# Side-chain replacements in a minibinder for a bacterial transferase hexapeptide repeat protein

The target is a transferase hexapeptide repeat containing protein from bacteria.

Target sequence: MLLHSAIIIRFNRITQGLASRWRNFYYQMLGVKLHGYVWMRQIEITRNFQDIEIESNCALDQGVILLCSGEPLSHPKICIGSHTYINRNTFLDAIESLIIGNHCAIGPGCYITDHDHGLDPNLPPLAQPMVSKPTKIGNRVWIGANVTILKGVTIGSDTVVGAGSVVTKDLPERAIAVGVPAKVIKQRIYL

Starting binder sequence: SYNFIKNPPKGMRPFEIFFAMFAQHVLENGDIDKDETEVLLLLVKMFLTGDVGKYLIKKLEEKLA

Backbone model:
């Protein structure tokens, strides 16, 4: 009985590994710029594949969405640095520039964007123009579960953002920030 | 590495070409473990014949050595 479970678990691991490798091949054929192996579960990229660049040794968990919209640019719109993990159901939504650095851990269920709609009270929401501003997450940043990061935010390297936060303004490096809107509550000290 | 654009495979069906390209991609792009290599080798033996199949079998067997 336990032996049968171990065999099934091992076989599932092998098939998940090969499925991840097939996704690397598939998305690279569609135009996604992969600079090495990216461990992928079932993720969603539906268009503008050439606007996405992912460095080596990243992991994209189940249900991660990478969405690029808008006019073609001379640079990728979503860039993910090496050794970065993006957890389940996190949504990266870019029209201009959304950069995540190296060695980051992005919690599940996050929404990270570089744009928004305008707020003209004389227009309905779908008629509002898009407004973008580059969003950047530095290196070795830890983003908790269910965090929202709005357009134009820069999060400095080595910063931690607590789960459930809404980041509306820049956060310095080596900080711990929480809340809605997120506020720095502590500086991280080198050990 | 096998260049499918410069040397289009004679007599291979579209599925076989894509599968061969996938297998080559896996060989070039990351360390696969021995279990994954054995399963991929079995699949290559089942679905591919001819020079492309022989080439991929040889490369996968080298990985297992």
């Amino acid at each position: 009985m336990l032996l049968h479970s171990a065999i099934i678990i091992r076989f599932n691991r092998i098939t998940q590994g090969l499925a991840s490798r097939w996704r690397n091949f598939y998305y690279q054929m569609l135009g996604v710029k992969l600079h090495g192996y990216v461990w992928m579960r079932q993720i969603e990229i539906t268009r503008n594949f050439q606007d996405i660049e992912i460095e080596s040794n990243c992991a994209l968990d189940q249900g991660v969405i990478l969405l690029c919209s808008g006019e073609p640019l001379s640079h990728p719109k979503i860039c993910i640095g090496s050794h970065t993990y993006i957890n389940r159901n996190t949504f990266l939504d870019a029209i201009e520039s959304l950069i995540i650095g190296n060695h980051c851990a992005i919690g599940p269920g996050c929404y990270i964007t570089d744009h928004d709609h305008g707020l003209d009270p004389n227009l309905p929401p779908l008629a509002q123009p898009m407004v973008s501003k580059p969003t950047k997450i530095g290196n070795r940043v830890w983003i908790g579960a269910n965090v929202t990061i709005l357009k134009g935010v820069t999060i400095g390297s080595d910063t931690v953002v607590g789960a459930g936060s809404v980041v509306t303004k820049d956060l310095p490096e080596r900080a711990i920030a929480v809340g809605v809107p997120a506020k720095v509550i502590k500086q991280r000290i080198y050990l | 590495s096998y260049n499918f654009i410069k040397n289009p495979p004679k007599g291979m069906r579209p599925f076989e070409i894509f599968f061969a390209m996938f297998a080559q991609h896996v060989l070039e792009n990351g360390d696969i473990d021995k279990d994954e290599t054995e399963v991929l080798l079995l699949l290559v033996k089942m679905f591919l014949t001819g020079d492309v199949g022989k080439y991929l079998i040889k490369k996968l067997e080298e990985k297992l050595a």

All structures and outcomes here are computed predictions, and none has been verified by experiment.

## 1. F22L

Phe22, in the binder's first helix, rests against target Arg21, Trp22 and Phe25. The replacement F22L is predicted to destabilize the complex severely. The model finds no reliable binding arrangement. Leucine is still hydrophobic, but probably cannot match a ring's broad contact with these neighbours.

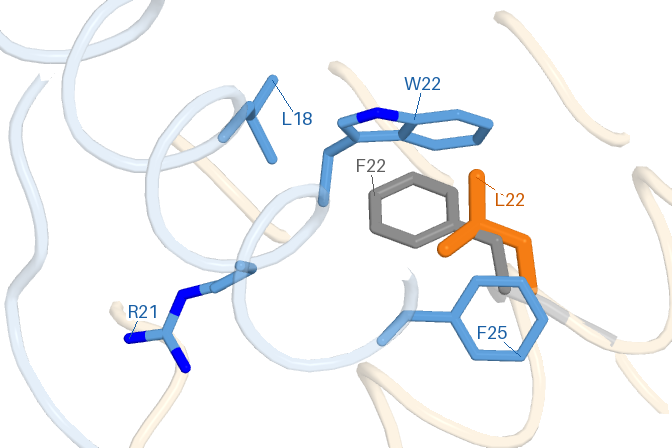
F22L beside target Leu18, Arg21, Trp22 and Phe25, with the old side chain gray, the new one orange and target residues blue. These views use one predicted model apiece and draw its polar contacts as dashes; the description keeps to bonds found in a majority of the models.

## 2. F4Y/I32D

Binder Phe4 has no lasting target contact, while Ile32, in the loop between the helices, lies against target Arg21. Predicted affinity after F4Y/I32D stands below that of the working design. Neither new residue holds onto the target, although binder Phe18 gains contact with target Met29 and binder Asn29 a backbone hydrogen bond to Arg21. Lost nonpolar packing at position 32 is a plausible cause, but the replacements are not tested separately.

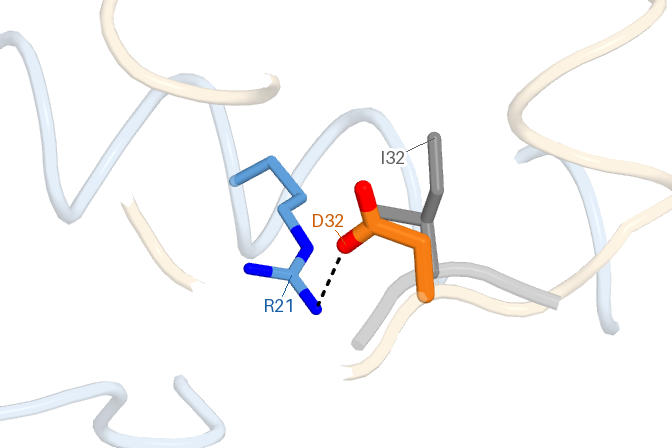
I32D beside target Arg21.

## 3. F22W

This candidate enlarges the binder ring that meets target Arg21, Trp22 and Phe25. With F22W, the binder is expected to bind about as tightly, and the working design keeps phenylalanine. Tryptophan retains target Trp22 and Phe25 and exchanges Arg21 for Leu18, suggesting that either ring can cover this patch.

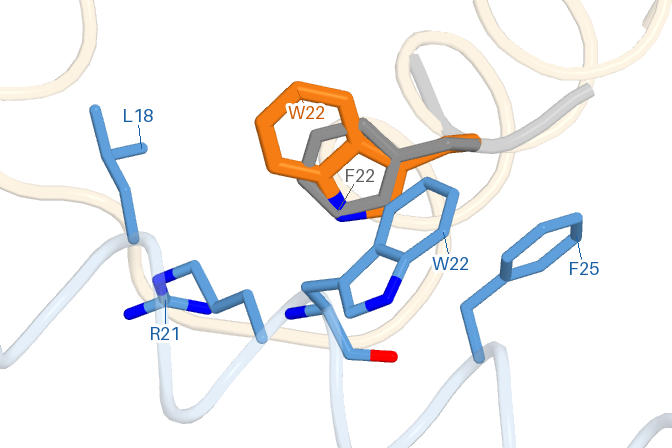
F22W among target Leu18, Arg21, Trp22 and Phe25.

## 4. F22V

Valine now replaces binder Phe22 opposite target Arg21, Trp22 and Phe25. The computed outcome is a greatly destabilized complex. No convincing bound structure emerges. Taken with leucine and tryptophan, this suggests that the position needs a large aromatic surface.

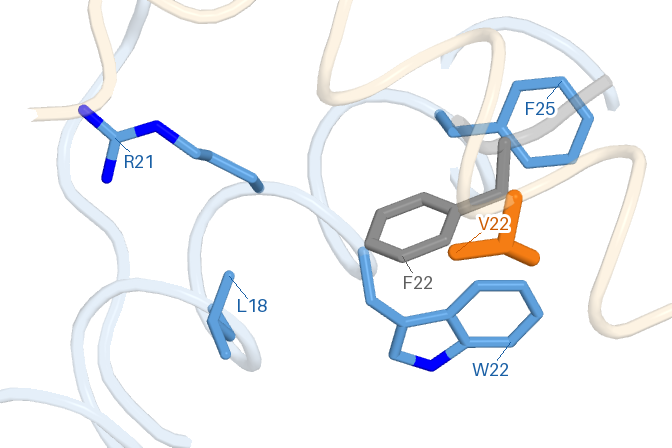
F22V near target Leu18, Arg21, Trp22 and Phe25.

## 5. V26I

Binder Val26, in the first helix, touches target Arg21. Modelled affinity after V26I falls below that of the working design. Isoleucine touches the same residue, so the contacts do not explain the decline.

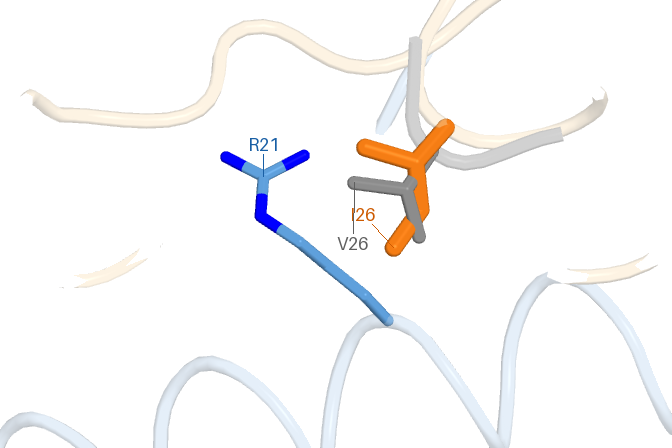
V26I next to target Arg21.

## 6. F18T

Binder Phe18, also in the first helix, only grazes target Phe25 and Met29. With F18T, the binder is expected to bind more tightly, and this candidate becomes the working design. Threonine brushes target Trp22 and Phe25. Such faint contacts give no clear explanation, though a smaller residue may let the helix settle more easily.

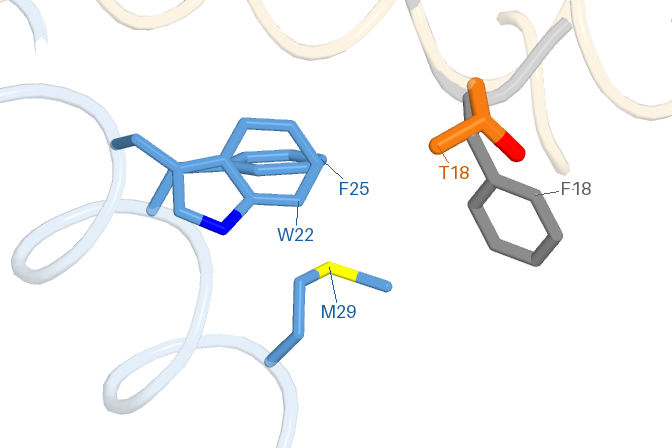
F18T near target Trp22, Phe25 and Met29.

## 7. D31S

The backbone of binder loop residue Asp31 forms a hydrogen bond with target Arg21. D31S is predicted to leave the complex essentially unchanged and is not retained. Serine makes the same bond, which presumably survives because it uses the main chain.

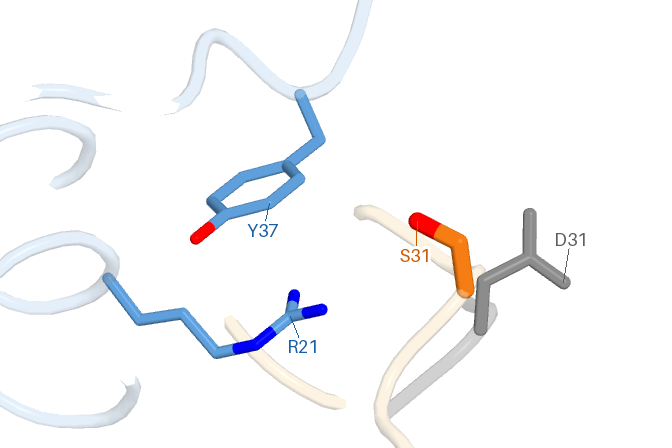
D31S with target Arg21 and Tyr37.

## 8. D35V

Asp35, in the binder's second helix, forms a salt bridge with target Arg10 and leans on Ile14. Predicted affinity after D35V stands far below that of the working design. The model cannot place the binder with confidence. Valine might suit the target's isoleucine, but the arginine loses its charged partner, a likely reason for the drop.

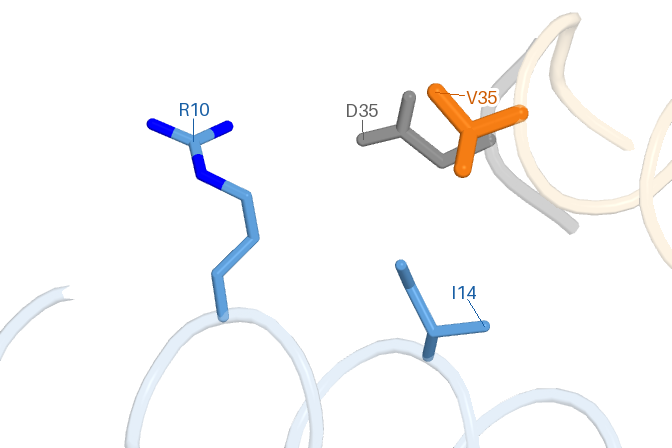
D35V beside target Arg10 and Ile14.

## 9. D35E/E36D

Binder Asp35 meets target Arg10 and Ile14, while binder Glu36 lies along target Ile14, Gly17 and Leu18 and pairs with Arg21. With D35E/E36D, the binder is expected to bind much less tightly. No dependable complex appears. Both charges are preserved, so side-chain length probably matters at one or both positions.

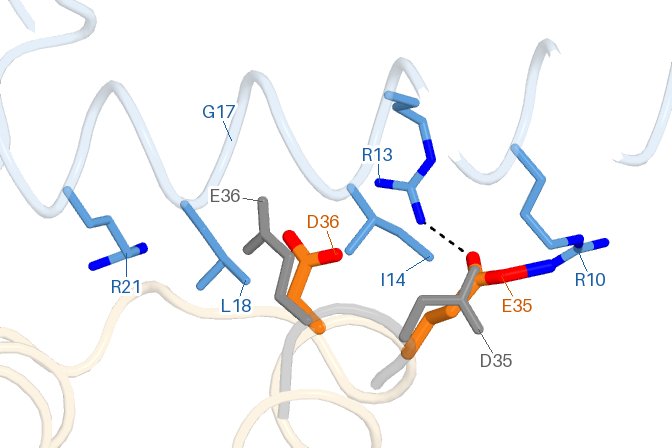
D35E/E36D with target Arg10, Arg13, Ile14, Gly17, Leu18 and Arg21.

## 10. V39P

Binder Val39, in the second helix, sits against target Ile14 and Leu18. V39P destabilizes the modelled complex. Proline keeps these contacts, but binder Asp35 parts from target Ile14, and binder Glu36 from target Gly17 and Leu18. Lacking a backbone amide hydrogen, proline may distort the preceding helical turn.

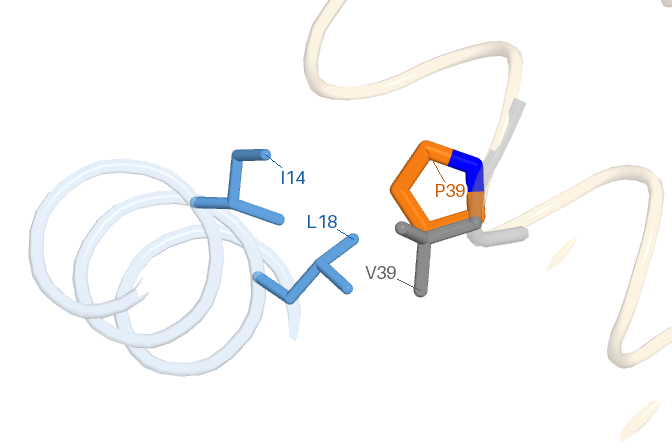
V39P against target Ile14 and Leu18.

## 11. F22L

Leucine again replaces binder Phe22, the partner of target Arg21, Trp22 and Phe25, now with Thr18 present in the binder. Computed affinity stands far below that of the working design. Binding geometry is once more uncertain, suggesting that the need for a ring persists.

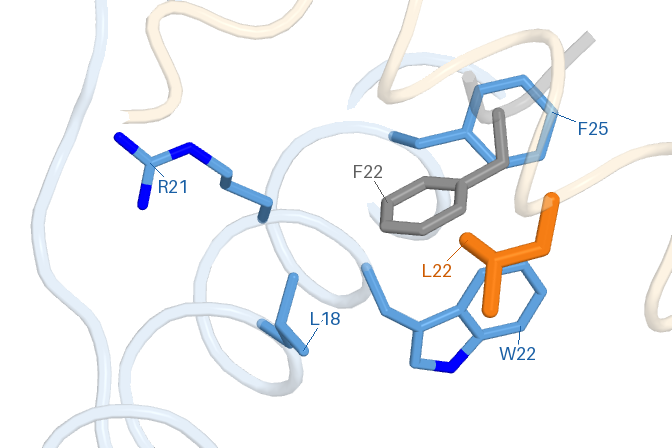
F22L with target Leu18, Arg21, Trp22 and Phe25.

## 12. N29L

Binder Asn29, at the end of the first helix, makes only glancing contact with target Arg21, Gly36 and Tyr37. With N29L, the binder is expected to bind more tightly, and the replacement joins F18T in the working design. Leucine nestles against target Asn24, Gly36 and Tyr37. Its nonpolar branch probably fits beside the tyrosine ring without the cost of stripping water from an amide.

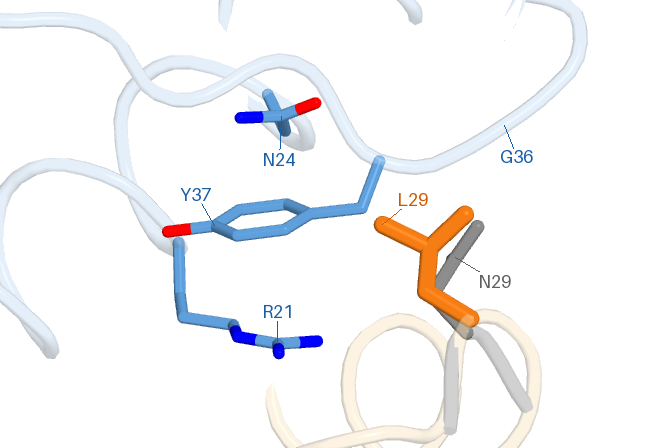
N29L among target Arg21, Asn24, Gly36 and Tyr37.

## 13. L29K/E36D

Binder Leu29 contacts target Asn24, Gly36 and Tyr37, and binder Glu36 now touches only target Ile14, Gly17 and Leu18. L29K/E36D is predicted to destabilize the complex sharply. The binder has no well-defined placement. Lysine brings charge to a site suited to leucine, and aspartate shortens the reach of position 36, so either could be responsible.

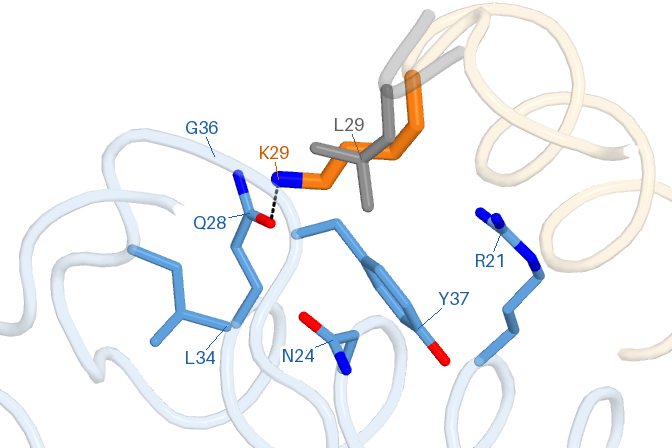
L29K near target Arg21, Asn24, Gln28, Leu34, Gly36 and Tyr37.

## 14. E36I

Here binder Glu36, lying across target Ile14, Gly17 and Leu18, changes alone. Predicted affinity after E36I stands far below that of the working design. Isoleucine keeps Gly17 and Leu18 but trades Ile14 for Arg21. Binder Gly30 and Asp31 lose their backbone hydrogen bonds to that arginine, and binder Leu29 leaves target Gly36. A branched, uncharged residue may displace the arginine and so unsettle the binder's loop.

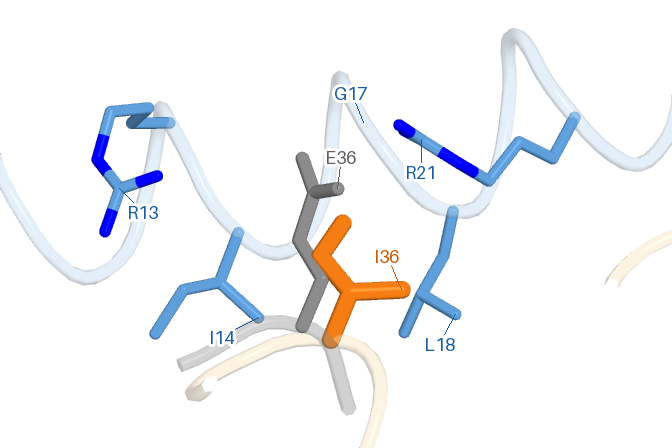
E36I with target Arg13, Ile14, Gly17, Leu18 and Arg21.

## 15. H25N/D33E

Binder His25, in the first helix, touches target Asn24 and Phe25 and hydrogen-bonds to Gln28, while binder loop residue Asp33 forms a salt bridge with target Arg13. With H25N/D33E, the binder is expected to bind more tightly, and both replacements enter the working design. Asparagine keeps the Phe25 contact and the Gln28 bond, whereas Glu33 has no steady partner. The contacts do not account for the gain, and neither replacement can be credited alone.

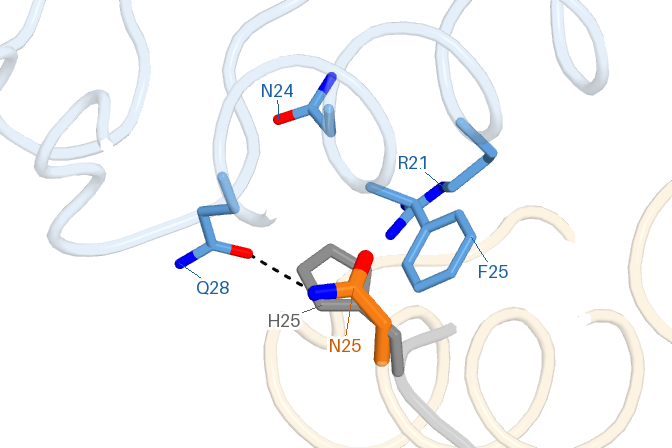
H25N beside target Arg21, Asn24, Phe25 and Gln28.

## 16. I32R/D35Y

Binder Ile32 rests on target Arg21, and binder Asp35 now pairs with target Arg10 and Arg13 while touching Ile14. I32R/D35Y greatly destabilizes the predicted complex. Arg32 turns to target Tyr37 and Trp39, while Tyr35 keeps Ile14 and hydrogen-bonds to the Arg13 backbone. Binder Glu36 shifts from target Ile14 and Gly17 into a salt bridge with Arg21, and binder Val39 leaves Ile14. The new contacts apparently cannot offset the lost Asp35 salt bridges and packing, though each replacement's share is unknown.

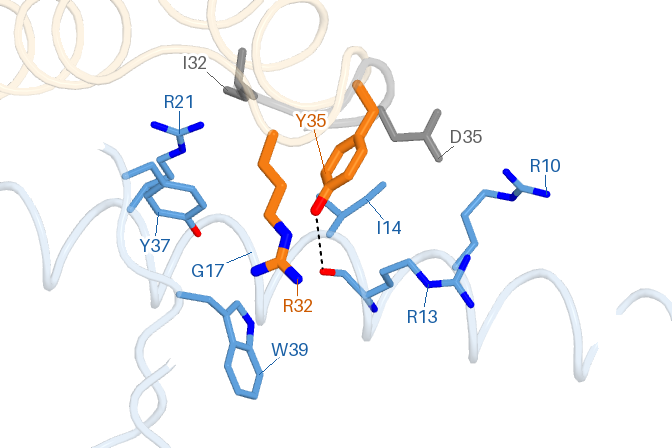
I32R/D35Y with target Arg10, Arg13, Ile14, Gly17, Arg21, Tyr37 and Trp39.

## 17. N25V

Binder Asn25 touches target Phe25 and hydrogen-bonds to Gln28. Modelled affinity after N25V stands below that of the working design. Valine keeps the packing but cannot make the bond, which histidine and asparagine both supply and whose loss likely explains the decline.

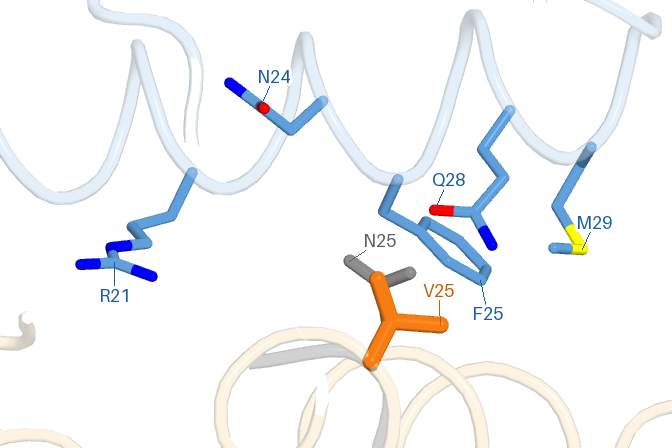
N25V near target Arg21, Asn24, Phe25, Gln28 and Met29.

## What the predictions favor

The best design carries F18T/H25N/N29L/D33E. It has a confidently modelled interface and is predicted to bind far more tightly than the starting binder.

Final binder sequence: SYNFIKNPPKGMRPFEITFAMFAQNVLELGDIEKDETEVLLLLVKMFLTGDVGKYLIKKLEEKLA

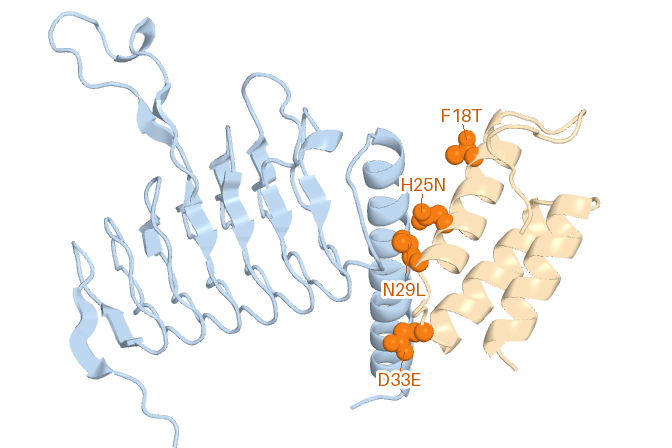
The whole final complex, with the target pale blue, the binder pale orange and side chains that differ from the start as orange spheres.

In the binder's first helix, the predictions favor a large aromatic residue at position 22 against target Trp22 and Phe25, a hydrogen-bonding side chain at 25 for target Gln28, and leucine at 29 beside target Tyr37. Threonine is preferred to phenylalanine at 18, and valine to isoleucine at 26. Binder Met21, never varied, covers target Phe25 and Met29.

The binder's loop holds target Arg21 through the backbone of Gly30 and Asp31 and the side chain of Ile32. Position 31 tolerates serine. In the second helix, the predictions favor Asp35 for target Arg10 and Arg13, with Glu36 and Val39 lying along target Ile14 and Leu18.

They disfavor smaller aliphatic residues at binder position 22, valine at 25, loss of the acid at 35 or 36, and proline at 39. Charged residues at 29 or 32, and acids of altered length at 35 or 36, also look unfavorable, although that evidence comes only from paired replacements.